An aspartate, the first of two in a row on a helix rich in leucine, marks this site on an HPt domain-containing protein from an Alphaproteobacteria bacterium. The binder is an antibody Fv. All structures and binding effects here are computed, not measured, and may be mistaken.

Target: MGYDVDVIDLDMLKQVQTLLKERWPELVDGYLESATTYIDNIKNGLVDGDAHVVSSNAHPLKSSSSGIGIVSVGEIAGAIEDGAKGAIENGADMSHLDDLVLLLDDAFQRAVPRLRATVGECASV

Starting design: VH: QVQLQESGPGLVKPSETLSLTCTVSGGSIRSSFLSWIRQPPGKGLEWIGYILSSGTANYNPSLKSRVTISVDTSKKQFSLKLSSVTAADTAVYYCARRAVSGDNIRSFIWGQGTMVTVSS VL: QSALTQPASVSGSPGQSITISCTGTSSDIGGSNSISWYQQHPGKAPKFMIYDVSKRASGVSNRFSGSKSGNTASLTISGLQAEDEADYYCSSLGPKRIIAFGGGTKLTVL

The predicted pose of the binder on its target:
């Protein structure tokens, strides 16, 4: 487990924030809500041994996180997706995904306050 | 040098709620399984459950209806509540922490344990 | 309810090797790489010895080794010493993320 839990691409984050302007707070709220749901579904999918649920929720979490520069969440979600795909395709063991879910949880908890802080830089209503 | 310390009443009356707190010092509680385990006198270990710092918990199915684990990240504490206790719940209660982030760590650190007796 | 089965006791003489078995099902042992071993001296908290089947925890002597074959995990202690006399527990993380402990094995060093 060599993943860094505290990496955000600040240049990319700023680019997306600048592009969205006054709609940035809405994107942040939507991202946090969706990511929370994906992470909960990944955890439940692992408890149930359901690799399809894990894969189908890890993929959008990876894409949405990477797309706004939340690098740690995106990379860990990608690793989770790869592990779930291995289980679907060839019956690979998923026990290592429990440790990745710990890292995912930590990375997301670190990202939340950093992302919310950027909302204070935009005009709030 | 992570350390865990259990605290709470050593005596609980039948039908009441057992309540314990574990305080973690010397490290982060993130990227960790924060666990409660018990051992009745002269018997083996029984896993009660774990919680993540996010609040996500998982419990032993045999205890799930009576157990709640919670976490206070600002105090680096996590707690056990076990309701409707009987004499069968008399045990040494341990808290434990297994961390996986950043250090490749092989640490599963246990507290010293605290004896809880259920008696009138 | 997936209890892991360990022998109640094992014994050996100083300098010998012994093996403690931990048998479960394909779901809790055979298909799991999250298997751990703990040492517990009387009156003390358990000590984490082995994780992920065969990896030693920090500070654990290389006299302790873990392995798995089929639905049985094994802890092997070589070069037995008096201080190895303790109770030993295996544990696994099953597919429903339920942690199971074995019933424990008392090791006596003669």
């Amino acid at each position: 487990m060599g993943y860094d839990v505290d990496v955000i691409d600040l240049d990319m984050l700023k680019q997306v924030q600048t592009l969205l302007k006054e709609r940035w707070p809405e994107l942040v709220d939507g991202y946090l809500e969706s990511a929370t749901t994906y992470i909960d579904n990944i955890k439940n999918g692992l408890v149930d041994g359901d690799a399809h649920v894990v894969s189908s929720n890890a993929h959008p979490l990876k894409s949405s996180s990477s797309g706004i520069g939340i690098v740690s969440v995106g990379e860990i979600a990608g690793a989770i997706e790869d592990g779930a795909k291995g289980a679907i395709e060839n019956g690979a063991d998923m026990s290592h995904l429990d440790d990745l879910v710990l890292l995912l949880d930590d990375a997301f908890q670190r990202a939340v306050p950093r992302l919310r802080a950027t909302v204070g830089e935009c005009a709030s209503v | 040098q992570v350390q865990l310390q259990e605290s709470g009443p050593g005596l609980v009356k039948p039908s009441e709620t057992l309540s314990l707190t574990c305080t973690v010092s010397g490290g982060s509680i993130r990227s960790s399984f924060l666990s409660w385990i018990r051992q009745p006198p002269g018997k083996g270990l029984e896993w009660i459950g774990y919680i993540l710092s996010s609040g996500t918990a998982n419990y032993n199915p045999s205890l799930k209806s009576r157990v709640t684990i919670s976490v206070d990240t600002s105090k680096k504490q996590f707690s056990l509540k076990l309701s409707s206790v009987t004499a069968a719940d008399t045990a040494v209660y341990y808290c434990a922490r297994r961390a996986v982030s950043g250090d490749n760590i092989r640490s599963f650190i246990w507290g010293q344990g605290t004896m809880v007796t259920v008696s009138s | 309810q997936s209890a892991l089965t360990q022998p109640a006791s094992v014994s050996g003489s100083p300098g010998q090797s012994i093996t403690i078995s931990c048998t479960g099902t394909s779901s809790d042992i055979g298909g799991s790489n999250s298997i751990s071993w703990y040492q517990q001296h009387p009156g003390k908290a358990p000590k984490f010895m082995i994780y992920d089947v065969s990896k030693r925890a920090s500070g654990v002597s290389n006299r302790f080794s873990g392995s798995k074959s089929g639905n049985t995990a094994s802890l092997t202690i070589s070069g037995l010493q008096a201080e190895d006399e303790a109770d030993y527990y295996c544990s696994s993380l099953g597919p429903k993320r339920i942690i199971a402990f074995g019933g424990g094995t008392k090791l006596t060093v003669l």

Numbering runs sequentially along each chain. Binder residues are marked heavy or light; all others are the target's.

Does binding survive heavy p.Thr56Val + p.Ser101Pro + p.Asn104Gly intact? No, it is predicted to weaken greatly. Heavy Thr56 hydrogen-bonds to Lys43, which valine's side chain cannot do, while heavy Ser101 and Asn104 only graze the target. The variant has no reliable pose, and no single mutation can be blamed.

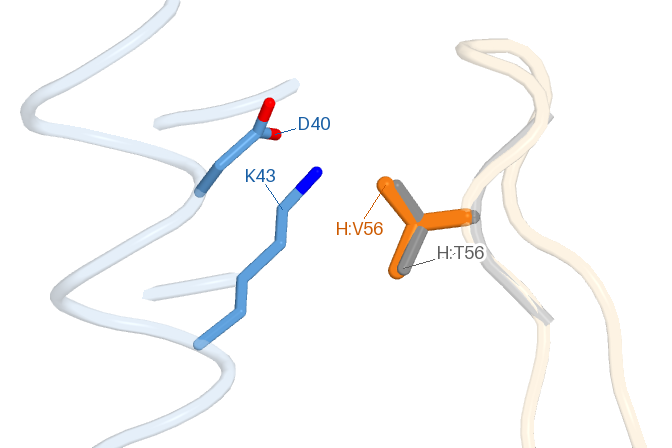
Heavy p.Thr56Val overlaid on the earlier pose near Asp40 and Lys43, with the old side chain gray, the new orange and target residues blue. Throughout, dashed lines are the polar contacts of just the one model drawn; the text goes by what most predictions agree on, which may be fewer bonds.

Would light p.Leu93Lys be preferred over the working design? Yes, it is predicted to bind better. The leucine in CDR-L3 hardly reaches Asp98, whereas lysine forms a salt bridge with it, a likely source of the gain. The pose shifts, bringing heavy Phe33 against Asp98 too. The mutation is kept.

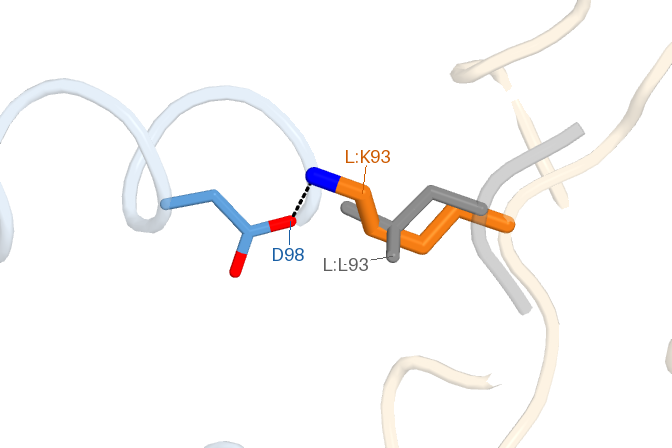
Light p.Leu93Lys with Asp98.

Is heavy p.Ser32Lys cause for worry? Yes, predicted binding is far worse. Both side chains merely brush Leu102, so contacts explain little. The pose moves, perhaps because CDR-H1 cannot accommodate the longer residue.

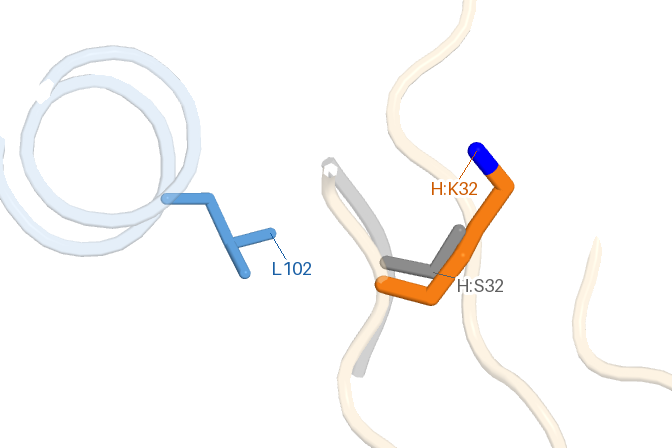
Heavy p.Ser32Lys with Leu102.

Does binding hold up under heavy p.Ser31Arg + p.Leu52Asp + p.Ser53Gly? Yes, it is predicted to stay about level. Heavy Arg31 replaces a hydrogen bond to Asp106 with a salt bridge and reaches Leu103. Heavy Asp52 still meets Leu102, but heavy Gly53 loses the hydrogen bond to Gln109. Gains and losses may cancel, and the set is dropped.

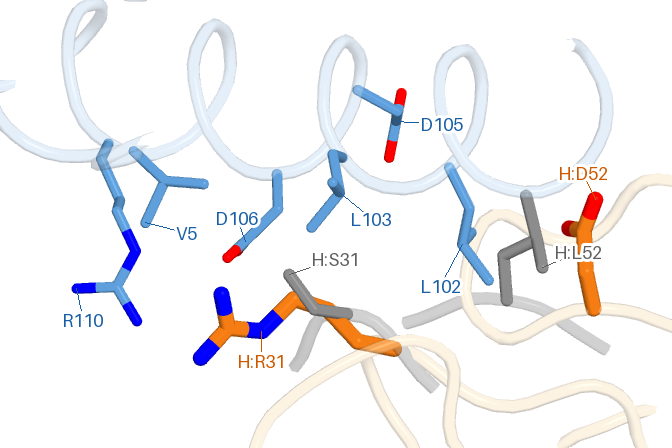
Heavy p.Ser31Arg + p.Leu52Asp near Leu102, Leu103 and Asp106.

Would heavy p.Leu52Asp alone be preferred? No, neither version has a predicted edge. Aspartate rests against Leu102 as leucine does, in a shifted pose, suggesting that this contact does not require a hydrophobic side chain. Leucine stays.

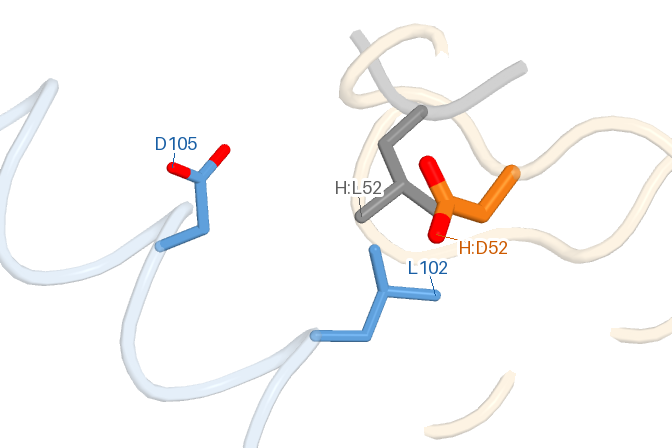
Heavy p.Leu52Asp with Leu102 and Asp105.

Should heavy p.Arg30Ser raise concern? No, it seems to leave predicted binding alone. The arginine forms a salt bridge with Asp106 but lies near the like-charged Arg110. Serine gives up both attraction and repulsion, which may balance. It is not adopted.

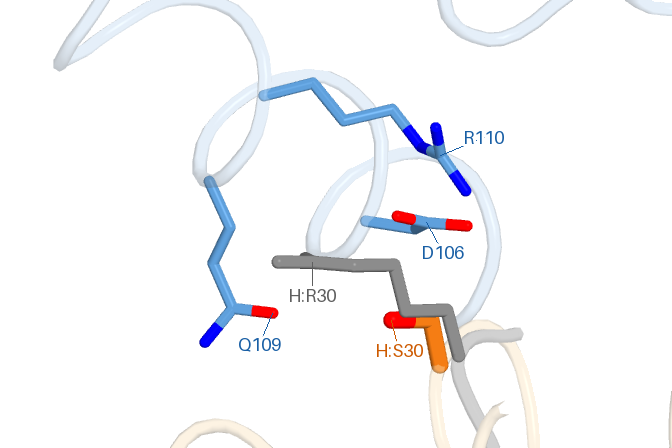
Heavy p.Arg30Ser with Asp106, Gln109 and Arg110.

Does binding come through light p.Lys96Asn intact? No, the prediction is much weaker. The lysine pairs with Asp48, while the shorter, neutral asparagine only skims Val47, Asp48 and Gly49. That charge pair appears important in this pose.

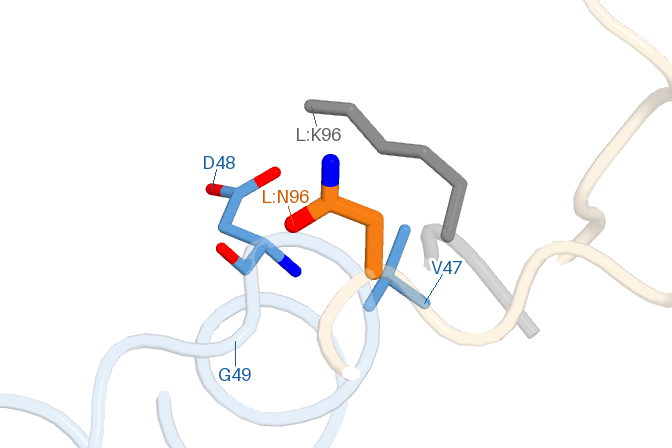
Light p.Lys96Asn with Val47, Asp48 and Gly49.

Would heavy p.Ser101Arg engage the target better? No, the two are predicted to bind about equally. Arginine turns a glancing contact with Leu103 into packing against it and Val5, but approaches Arg110, whose repulsion may offset the benefit. Serine stays.

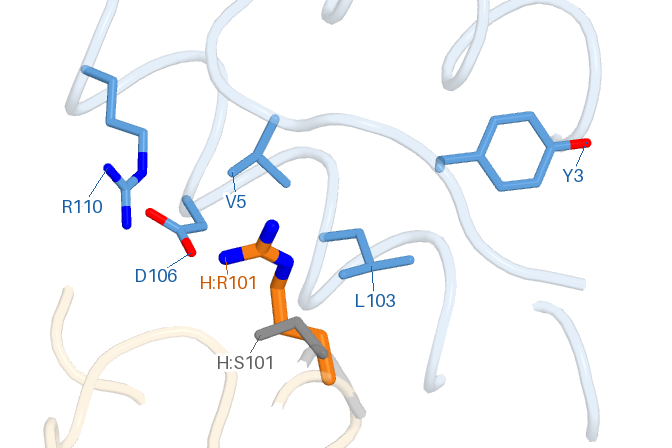
Heavy p.Ser101Arg with Val5, Leu103 and Arg110.

Is there reason to fear heavy p.Ser54Asp? Yes, binding is predicted to worsen. The serine hydrogen-bonds to Asp105, which would probably repel an aspartate, and the new residue finds no lasting partner. The pose shifts, separating heavy Phe33 from Asp98 and light Arg97 from Leu46.

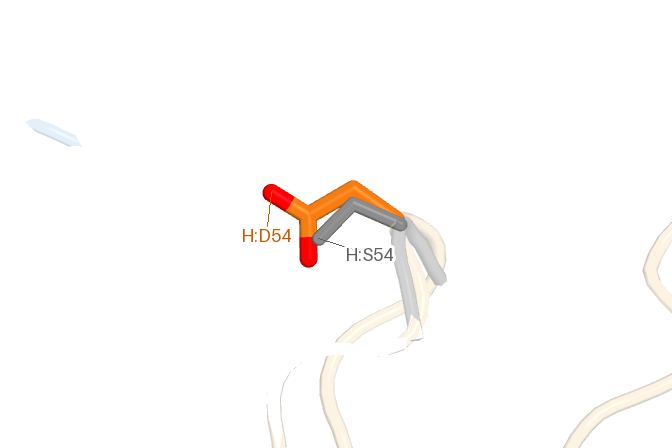
Heavy p.Ser54Asp, with the old binder overlaid on the new pose and no target residue near enough to draw.

Does binding withstand heavy p.Ser32Leu + p.Ser101Asp + light p.Gly31Ala? No, it falls sharply in the prediction. The original residues only graze Leu102, Leu103 and Asp93, respectively, and the variant cannot be placed with confidence. Crowding at heavy position 32 would fit the lysine result, but this trial cannot isolate it.

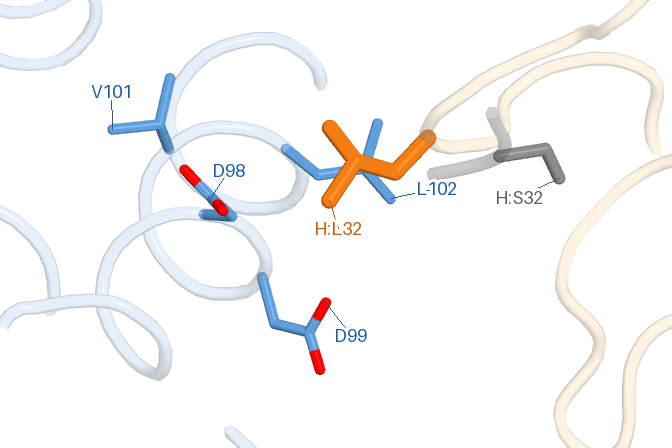
Heavy p.Ser32Leu overlaid on the earlier pose near Asp98, Asp99 and Leu102.

Would light p.Arg97Met be favored over the working design? Yes, it is predicted to bind far better. Arginine lies against Leu46 and Val47 and forms a salt bridge with Asp98; methionine gives up the bridge and nestles against Leu46, Ser95 and Asp98. A flexible, nonpolar side chain may suit this partly hydrophobic spot, especially with light Lys93 already supplying charge. That lysine also gains a hydrogen bond to the Ser95 backbone. The methionine is carried forward.

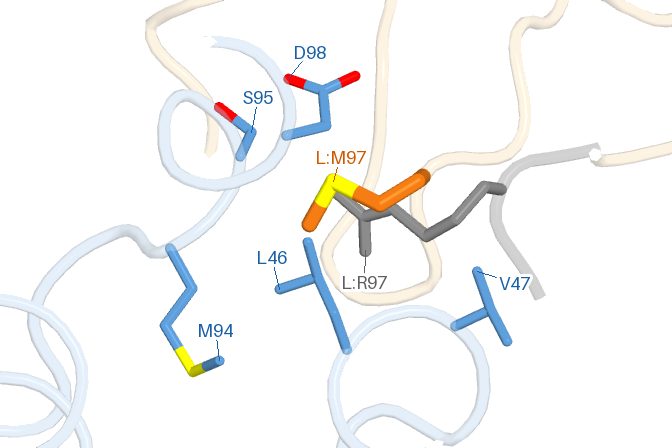
Light p.Arg97Met with Leu46, Val47, Ser95 and Asp98.

Might heavy p.Thr56Lys + p.Phe108Val + light p.Pro95Lys wreck binding? No, the set is predicted to enhance it. Heavy position 56 trades its hydrogen bond to Lys43 for contact with Asn44 and Val47 and a salt bridge with Asp48. Heavy position 108 has no stable target contact either way, and light Lys95 just reaches Gly91 and Asp93. As the pose shifts, heavy Arg30 leaves Asp106 and Arg110 for Gln109, and heavy Ser31 hydrogen-bonds to Asp105. All three mutations are kept, and this trial cannot divide the credit.

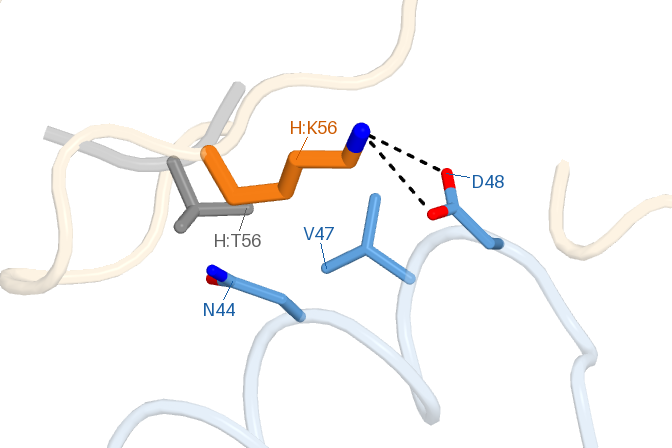
Heavy p.Thr56Lys with Asn44, Val47 and Asp48, the old binder overlaid on the new pose.

Does binding survive heavy p.Lys56Ala intact? No, it is predicted to weaken. Alanine touches Lys43 but loses Asn44, Val47 and the Asp48 salt bridge. Nearby, heavy Ser53 and Ser54 lose their hydrogen bonds to Lys43 and Asn44. The lysine thus seems to contribute in its own right, perhaps by holding CDR-H2 in place.

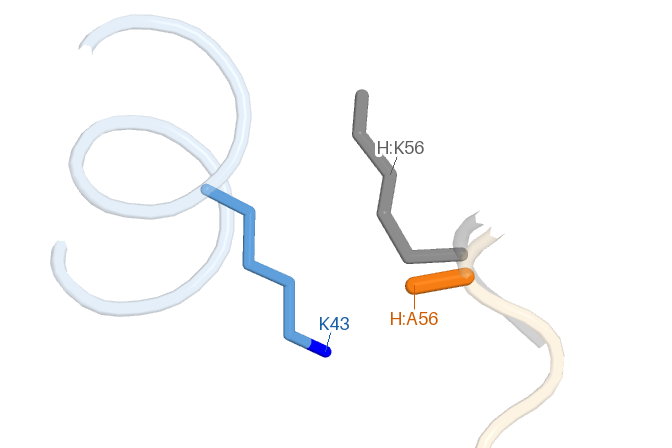
Heavy p.Lys56Ala with Lys43, the old binder overlaid on the new pose.

Would heavy p.Arg106Ser + light p.Lys95Arg + p.Met97Ile be preferred? No, the working design is predicted to bind better. Heavy position 106 exchanges its salt bridge with Asp99 for a hydrogen bond, and light position 95 remains peripheral. Light Ile97 meets Asp48 and Gly49 instead of the methionine's Leu46, Val47, Met94 and Ser95. Either the lost charge or the displaced packing could be responsible.

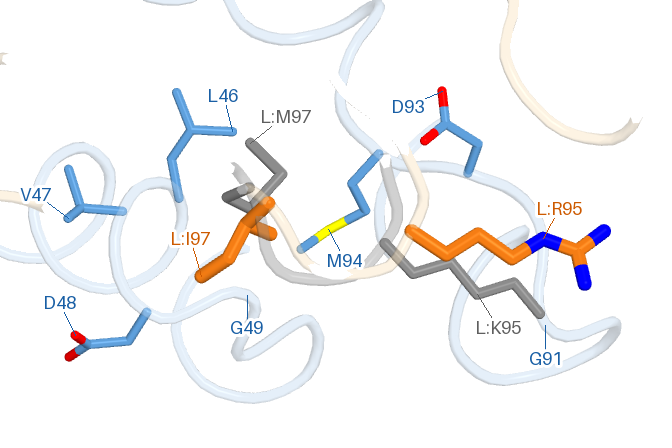
Light p.Met97Ile + p.Lys95Arg near Leu46, Val47, Asp48, Asp93 and Met94.

Is heavy p.Arg30Ser a worry in the current design? No, predicted binding hardly changes. Arginine now leans on Gln109; serine only brushes Asp105, to which the heavy Ser31 backbone gains a hydrogen bond. The arginine appears dispensable in both poses, though it stays.

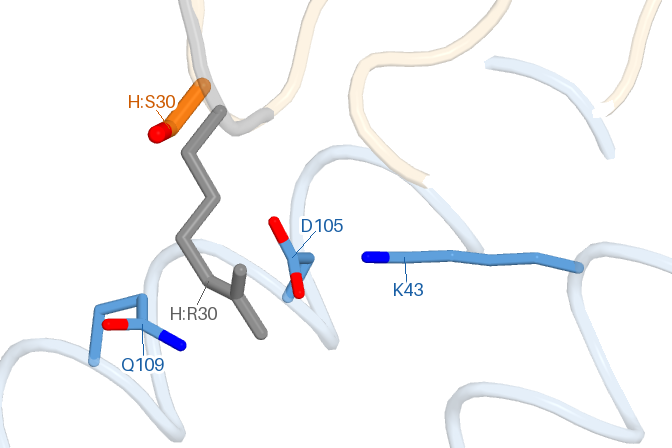
Heavy p.Arg30Ser with Lys43, Asp105 and Gln109.

Does binding tolerate heavy p.Ser53His? Yes, it is predicted to remain about the same. Histidine loses the hydrogen bond to Lys43, and heavy Ser54 lets go of Lys43 and Asn44. New hydrogen bonds, from the heavy Ser31 backbone to Asp105 and from light Lys95 to the Gly91 backbone, may compensate. The mutation is not kept.

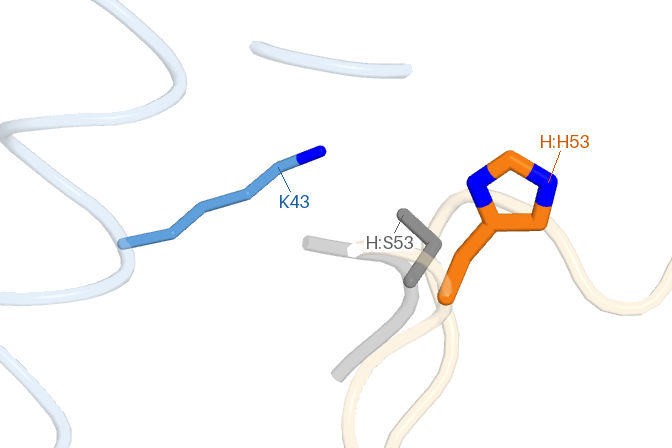
Heavy p.Ser53His with Lys43.

The best design overall carries heavy p.Thr56Lys + p.Phe108Val + light p.Leu93Lys + p.Pro95Lys + p.Arg97Met. It is predicted to bind far better than the start, with a confidently modelled interface.

Final design: VH: QVQLQESGPGLVKPSETLSLTCTVSGGSIRSSFLSWIRQPPGKGLEWIGYILSSGKANYNPSLKSRVTISVDTSKKQFSLKLSSVTAADTAVYYCARRAVSGDNIRSVIWGQGTMVTVSS VL: QSALTQPASVSGSPGQSITISCTGTSSDIGGSNSISWYQQHPGKAPKFMIYDVSKRASGVSNRFSGSKSGNTASLTISGLQAEDEADYYCSSKGKKMIIAFGGGTKLTVL

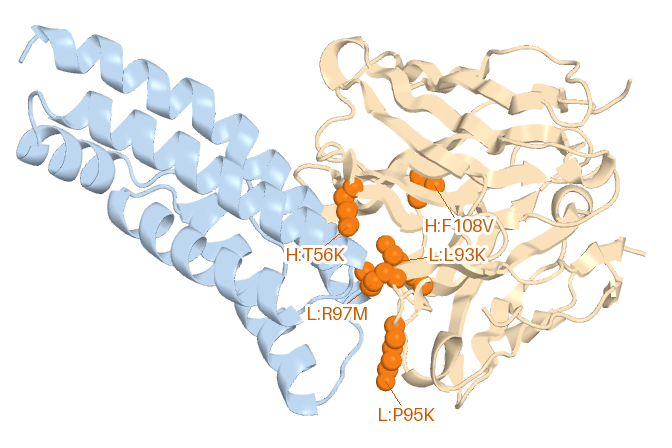
The final complex, with the target pale blue, the binder pale orange and side chains that differ from the start as orange spheres.

The predictions favor positive side chains facing this target's aspartates: light Lys93 at Asp98, heavy Arg98 at Asp98 and Asp99, heavy Arg106 at Asp99, and heavy Lys56 at Asp48. Light Lys96 also looks worth keeping, although its Asp48 bridge comes from an earlier pose. They favor methionine at light position 97, against Leu46, Val47 and Met94, even at the cost of a salt bridge. Heavy Phe33 and Val100 cover the patch around Leu102, though neither is tested by mutation.

Heavy positions 30, 52, 53 and 101 tolerate some substitutions without predicted gain, and extra positive charge near Arg110 shows no advantage. The predictions argue against bulk at heavy position 32, an acid at heavy position 54, and removing the lysines at heavy position 56 or light position 96.